A binder to this site on mitochondrial thioredoxin faces a mixed chemical problem. Hydrophobic side chains, which favor burial, lie among carboxylates, which are costly to take out of water. A nanobody has to accommodate both.

Target sequence: MAQRLALRRLLALGRRPLPLGPRPLASQGLPGRAFGSSAIRGSAFNVQDGGDFQERVVNSPKPVVVDFHAQWCGPCKILGPRLEKMVAKQDGKVVMAKVDIDDHTDLAIEYEVSAVPTVLAMKNGDVVDKFVGIKDEDQLEAFLKKLIGA

Starting nanobody: EVQLLESGGGLVQPGGSLRLSCAASGRTSSIRAMGWFRQAPGKGREFVATIRWISGITYYGDSVKGRFTISRDNSKNTAYLQMNSLRAEDTAVYYCAAADRPPRDVESVDDYDYWGQGTQVTVSS

Predicted starting complex, target first:
């Protein structure tokens, strides 16, 4: 009980200023990369439930970057696509899992996620690195290469 | 401080089943993972299974996958190991372990802070 209340306060400190409903992404700016983008689709996924996380993150034979995010988190909307792009460049050597903290509060608590965005680097089901907040492409590349061991 | 009390060990025929329990007492609110290791005579401790306490995420050693199931009851601060399809090579002392920080390597004995005294499991015809 106390952990759930503490997490809710910590996560609420992340970003509050979106009091109104969602904004559908009406952007039509991505038609040119729809074809042959299996690397993007194969390199990232949204976690659906705890079993999904168990199988696709914990039991993954590949390193996984786990992006903890929320729909109310403005910086998450910048980091997520940027990280996904950088993961796609790694020739399938790493997978990206996206975790909505409002849907998966137990995972946020388990991994001590106190703010969004938070990204974990995971190997063999264990956390080996972590960062909080936005990173640029050079920083993300360094993060990913360290995880892959290159 | 956390104290661990294992129970449920014993003698069983090959193909049989046993259920081990590990009850935690003391400062149990700090527990972040509980798991099982085993030690056969003349060998080091082998990782068996671990469950992360908050999320319920589970991990299994390769030799027990598909035969053993770890579970927990947070309200009783107890972890369980259901052992099915037991084999002679499962004969060992089984030790309960607990961590008061999230383990970085769930298979490493060094990531666990508390240990039980062990319970003997013997699989013999």
């Amino acid at each position: 009980m106390a952990q759930r209340l503490a997490l809710r306060r910590l996560l609420a400190l992340g970003r509050r200023p979106l009091p109104l409903g969602p904004r559908p992404l009406a952007s039509q700016g991505l038609p040119g990369r729809a074809f042959g983008s299996s690397a993007i689709r194969g390199s990232a996924f949204n976690v659906q439930d705890g079993g999904d996380f168990q199988e696709r993150v914990v039991n993954s034979p590949k390193p996984v970057v786990v992006d903890f995010h929320a729909q109310w988190c403005g910086p998450c909307k910048i980091l997520g696509p940027r990280l996904e792009k950088m993961v796609a460049k790694q020739d399938g050597k790493v997978v990206m899992a996206k975790v909505d903290i409002d849907d998966h509060t137990d995972l946020a608590i388990e991994y001590e996620v106190s703010a969004v965005p938070t990204v974990l680097a995971m190997k063999n089901g264990d956390v080996v690195d972590k960062f909080v907040g936005i990173k640029d492409e050079d920083q993300l590349e360094a993060f990913l290469k360290k995880l892959i061991g290159a | 401080e956390v104290q661990l009390l294992e129970s449920g060990g014993g003698l069983v025929q090959p193909g049989g089943s046993l259920r081990l329990s590990c009850a935690a007492s003391g400062r149990t609110s700090s527990i972040r993972a509980m798991g099982w290791f085993r030690q056969a005579p003349g060998k080091g401790r082998e990782f068996v299974a671990t469950i992360r306490w908050i999320s319920g995420i589970t991990y299994y050693g390769d030799s027990v996958k598909g035969r053993f199931t770890i579970s927990r009851d947070n309200s009783k601060n107890t972890a369980y190991l259901q052992m099915n399809s037991l084999r002679a090579e499962d004969t060992a002392v089984y030790y309960c372990a607990a961590a008061d920080r999230p383990p970085r390597d769930v298979e490493s004995v060094d990531d666990y802070d508390y240990w039980g005294q062990g319970t003997q499991v013997t699989v013999s015809s």

Numbering runs sequentially along each chain, not by an antibody scheme. Every structure and outcome here is a model's prediction, untested by experiment. Each variant is built on, and compared with, the best design so far: the incumbent.

## Variant 1: R52H

The binder's R52, in CDR2, rests against the target's E110. Is R52H bad news for predicted binding?

Result: Yes, predicted binding suffers badly, and no reliable pose emerges. Histidine is shorter than arginine and mostly uncharged, so it probably complements the glutamate poorly.

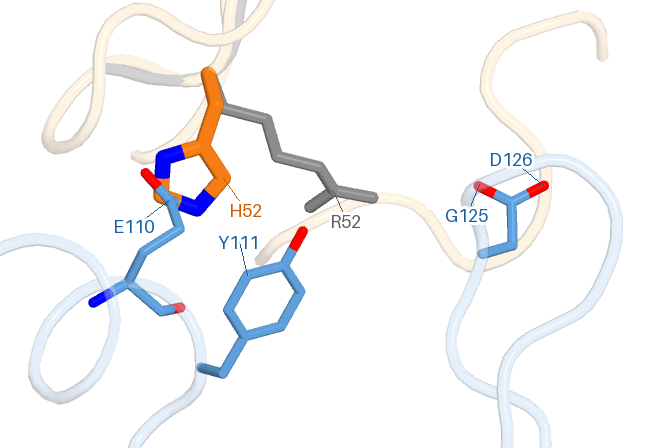
R52H laid onto the incumbent's pose near target E110, Y111, G125 and D126, with the old side chain gray, the new orange and target residues blue. The close-ups each come from a single predicted structure, whose polar contacts are dashed; the text follows the consensus of the predictions, so the two can differ.

## Variant 2: T58L

T58, in CDR2, hydrogen-bonds through its backbone to target Q54. Which way, if any, does T58L move predicted binding?

Result: Upward: predicted binding improves, and T58L joins the incumbent. Leucine keeps the same backbone bond, so its contacts leave the gain unexplained.

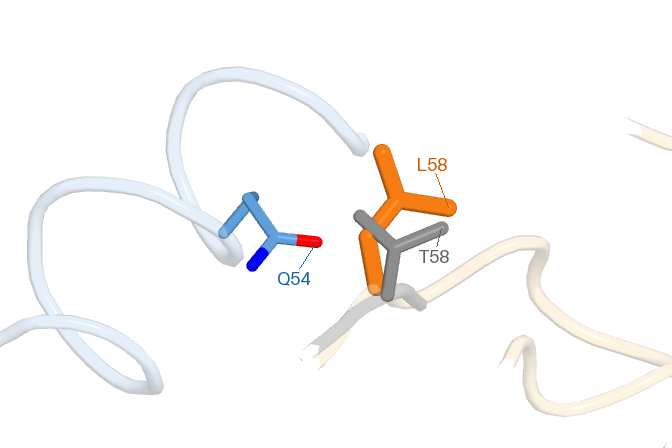
T58L beside target Q54.

## Variant 3: I57L

The binder's I57, in CDR2, sits against target F53, V58 and Y111. Is predicted binding lower or higher after I57L?

Result: Neither; it is essentially the same, and the incumbent stands. Leucine keeps those contacts and adds Q54. This hydrophobic patch seems to accept either isomer.

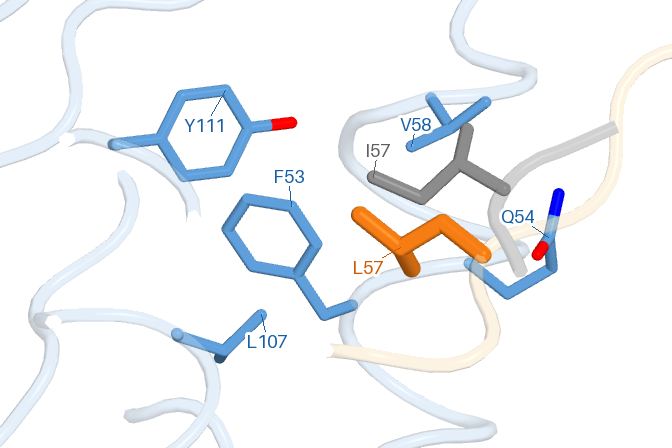
I57L among target F53, Q54, V58, L107 and Y111.

## Variant 4: G56L

G56, in CDR2, only grazes target Q54. Does G56L spell trouble for predicted binding?

Result: Yes, predicted binding falls sharply, and the model cannot place the binder with confidence. Glycine allows backbone angles that leucine resists, and the loop may need them.

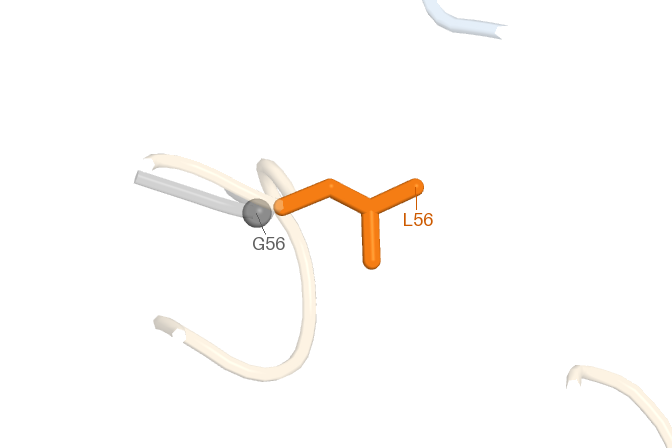
G56L, with no target residue close enough to draw.

## Variant 5: R32H

R32, in CDR1, hydrogen-bonds to the backbone of target I109. In which direction, if any, does R32H shift predicted binding?

Result: Steeply downward. H32 merely brushes I109 and E110, probably lacking the reach to make the bond. CDR2 gains some packing but loses the incumbent's R52 salt bridge to target E110, I57's contact with target Y111 and Y59's hydrogen bond to target G125.

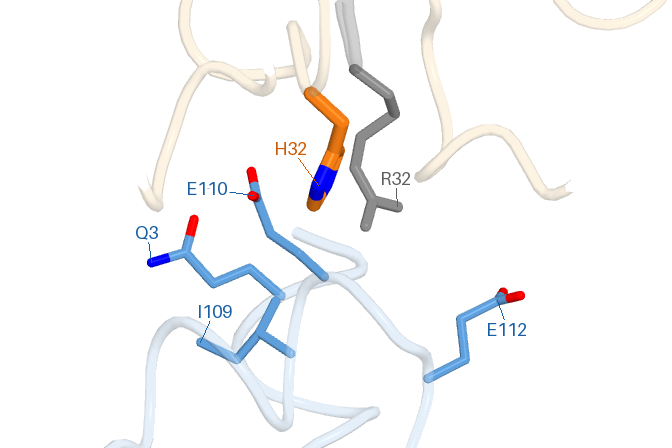
R32H near target I109, E110 and E112.

## Variant 6: R52H with L58 present

In the incumbent, R52 both lies against target E110 and forms a salt bridge with it. Is predicted binding lower or higher after R52H in this setting?

Result: Far lower, again without a dependable pose. L58 does not offset the swap, which suggests a continuing need for arginine's length or charge.

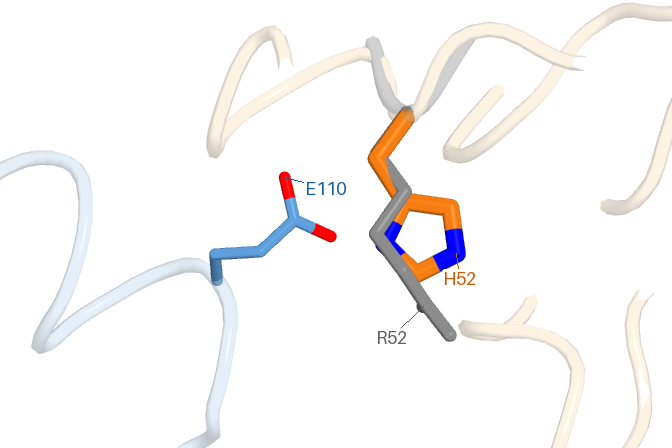
R52H laid onto the incumbent's pose beside target E110.

## Variant 7: W53Y+S55V

In CDR2, W53 skims target E110, while S55 touches it and makes both backbone and side-chain hydrogen bonds to it. Is W53Y+S55V bad news for predicted binding?

Result: Yes, predicted binding drops heavily, with no trustworthy pose. Branched valine may crowd the target, or tryptophan may be needed to support the loop; the pair cannot separate these possibilities.

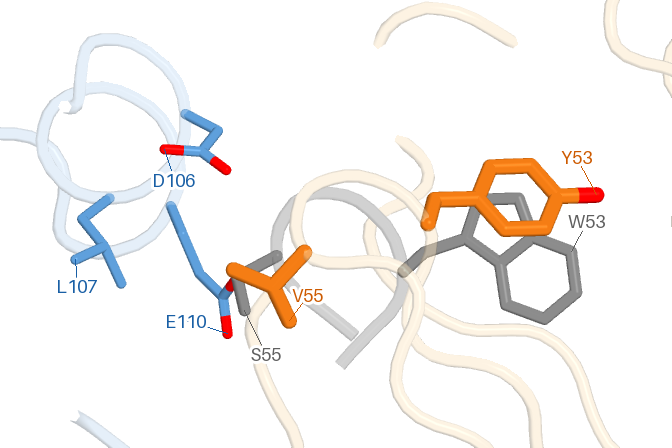
W53Y+S55V near target D106, L107 and E110.

## Variant 8: R52E

R52E reverses the charge of the binder residue salt-bridged to target E110. Which way, if any, does predicted binding go?

Result: Far downward, and the model settles on no pose. Two facing carboxylates probably repel, although histidine's results suggest that losing arginine is costly in itself.

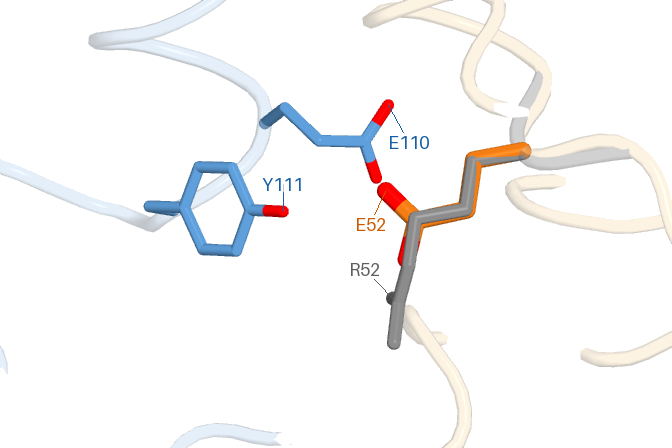
R52E laid onto the incumbent's pose near target E110 and Y111.

## Variant 9: I54N+G56N

In CDR2, I54 nestles against target D106, I109 and E110, with a backbone hydrogen bond to E110; G56 lightly touches target Q54. Is predicted binding lower or higher after I54N+G56N?

Result: Much lower, with no credible pose. Asparagine is a polar substitute for isoleucine's hydrocarbon surface, and replacing glycine may strain the loop. Either swap could be responsible.

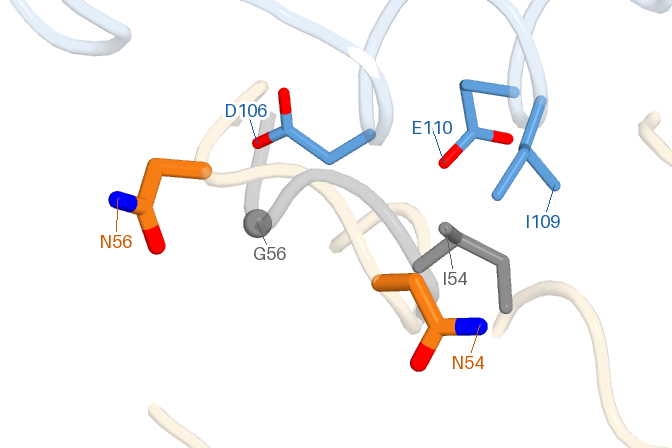
I54N+G56N laid onto the incumbent's pose near target D106, I109 and E110.

## Variant 10: I57L+Y59H

I57 covers target F53, V58 and Y111. Y59, also in CDR2, contacts target V58 and G125 and hydrogen-bonds to the G125 backbone. Does I57L+Y59H spell trouble for predicted binding?

Result: No, good news: predicted binding rises, and both swaps join the incumbent. L57 adds contact with Q54, while H59 keeps the packing but loses the hydrogen bond. Since I57L alone is neutral, the gain points to Y59H or to the combination. The contacts do not reveal why.

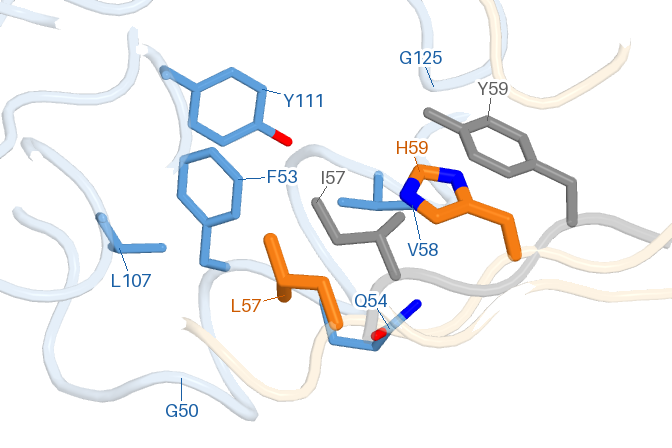
I57L+Y59H near target F53, Q54, V58, Y111 and G125.

## Variant 11: P102Y

P102, in CDR3, leans on target E110 and E112. What is the direction of any predicted binding change with P102Y?

Result: Sharply downward, leaving the pose uncertain. Compact proline restrains the backbone, so tyrosine may both loosen the loop and crowd the glutamates.

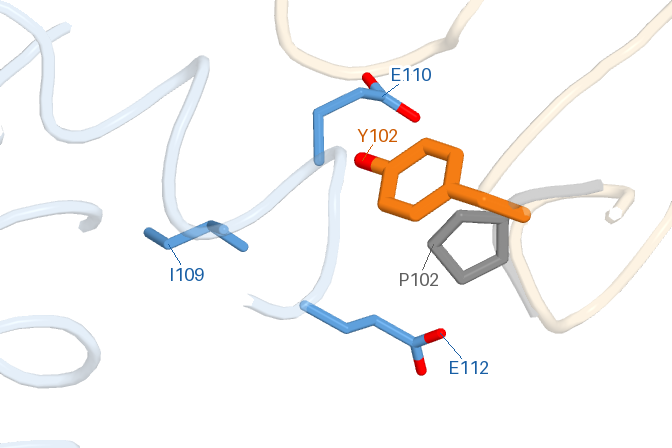
P102Y laid onto the incumbent's pose near target I109, E110 and E112.

## Variant 12: L57I+R104Y

L57 contacts target F53, Q54, V58 and Y111, while R104, in CDR3, grazes target D126 and V127. Is predicted binding lower or higher after L57I+R104Y?

Result: Far lower, and the pose shifts. I57 retains only F53 and V58; Y104 just brushes E112, D126 and V127. Losing a positive charge near acidic residues may hurt, but isoleucine may also fit poorly alongside H59, so neither swap can be singled out.

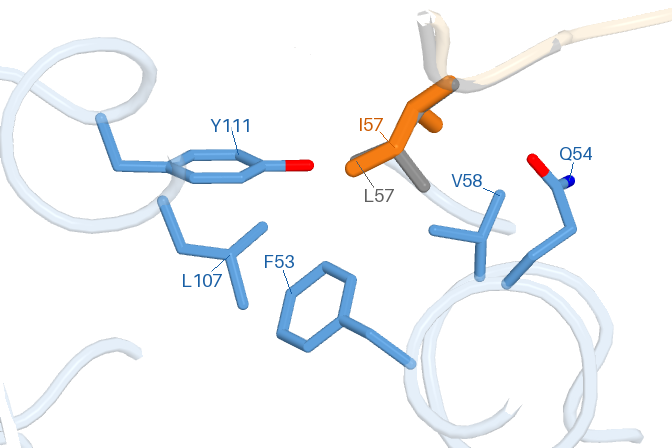
L57I near target F53, Q54, V58, L107 and Y111, with the earlier binder laid onto the variant's pose.

## Variant 13: S55A

S55 lies against target E110, hydrogen-bonding through both backbone and hydroxyl. Is S55A bad news for predicted binding?

Result: No, predicted binding rises greatly, and S55A joins the incumbent. A55 keeps the backbone bond and packs against both D106 and E110. Binder L58 picks up packing with target Q54 as L57 loses it, and the R52 salt bridge disappears. A methyl group may fit this spot snugly without the cost of stripping water from a hydroxyl.

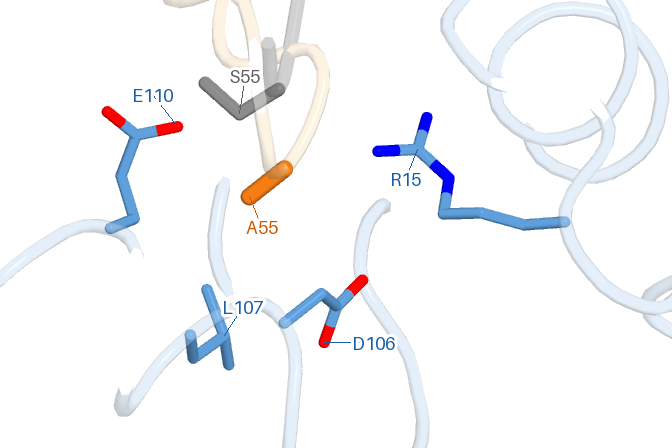
S55A near target D106, L107 and E110.

## Variant 14: V106W

The binder's V106, in CDR3, makes only glancing contact with target D126. Which way, if any, does V106W move predicted binding?

Result: Downward: predicted binding deteriorates, even though W106 presses against D126 and the R52 salt bridge returns. The bulky ring may screen the aspartate from water without supplying a compensating partner.

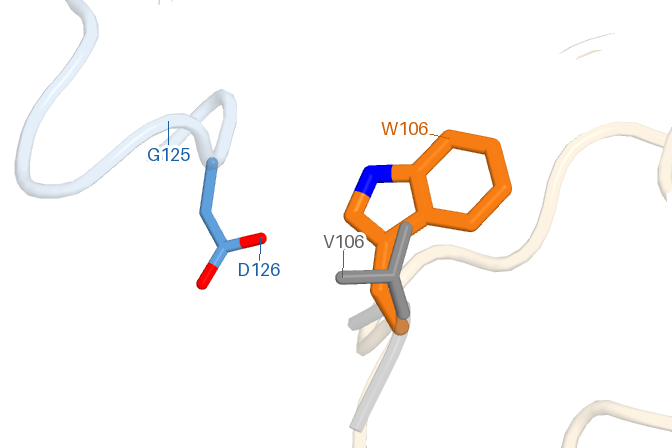
V106W beside target G125 and D126.

## Variant 15: R52S+I54G

R52 rests on target E110. I54 contacts target D106, I109 and E110, and its backbone hydrogen-bonds to E110. Is predicted binding lower or higher after R52S+I54G?

Result: Much lower, with no convincing pose. Both swaps remove side-chain surface around E110, which probably undermines the fit. Their separate costs are unknown.

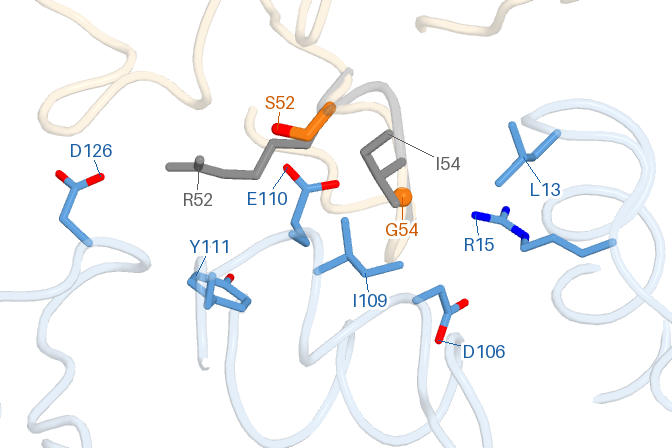
R52S+I54G laid onto the incumbent's pose near target D106, I109, E110 and Y111.

## What the target wants

The best design is variant 13, carrying S55A+I57L+T58L+Y59H. It is predicted to bind far better than the starting nanobody, with a confidently modelled interface.

Final sequence: EVQLLESGGGLVQPGGSLRLSCAASGRTSSIRAMGWFRQAPGKGREFVATIRWIAGLLHYGDSVKGRFTISRDNSKNTAYLQMNSLRAEDTAVYYCAAADRPPRDVESVDDYDYWGQGTQVTVSS

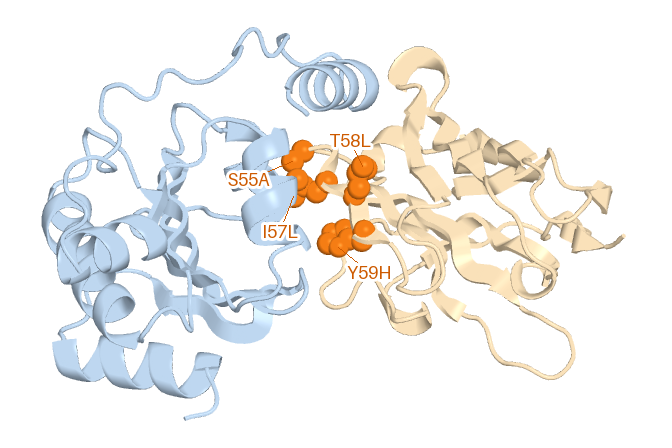
The final complex, with the target pale blue, the binder pale orange and side chains that differ from the start as orange spheres.

The predictions favor an interface carried by CDR2 around target E110. Binder position 52 wants arginine, although the best design lacks its salt bridge. I54 and a small, nonpolar A55 fit against target D106 and E110 while their backbones hydrogen-bond to E110. Flexible G56 is best kept.

Position 57 suits an aliphatic side chain, with the final leucine covering target F53, V58, L107 and Y111. Leucine is favored over threonine at 58, beside target Q54. With L57 present, histidine is favored over tyrosine at 59, against target V58 and G125. Outside CDR2, the predictions favor R32 reaching the backbone of target I109 and compact P102 against target E112.

They argue against replacing either interface arginine, R32 or R52, with histidine, making position 52 acidic, or adding bulk at binder positions 56, 102 and 106. Binder D105 remains close to the like-charged target D126, a possible liability that no variant tests. Throughout, an extra contact or hydrogen bond is no guarantee of better predicted binding.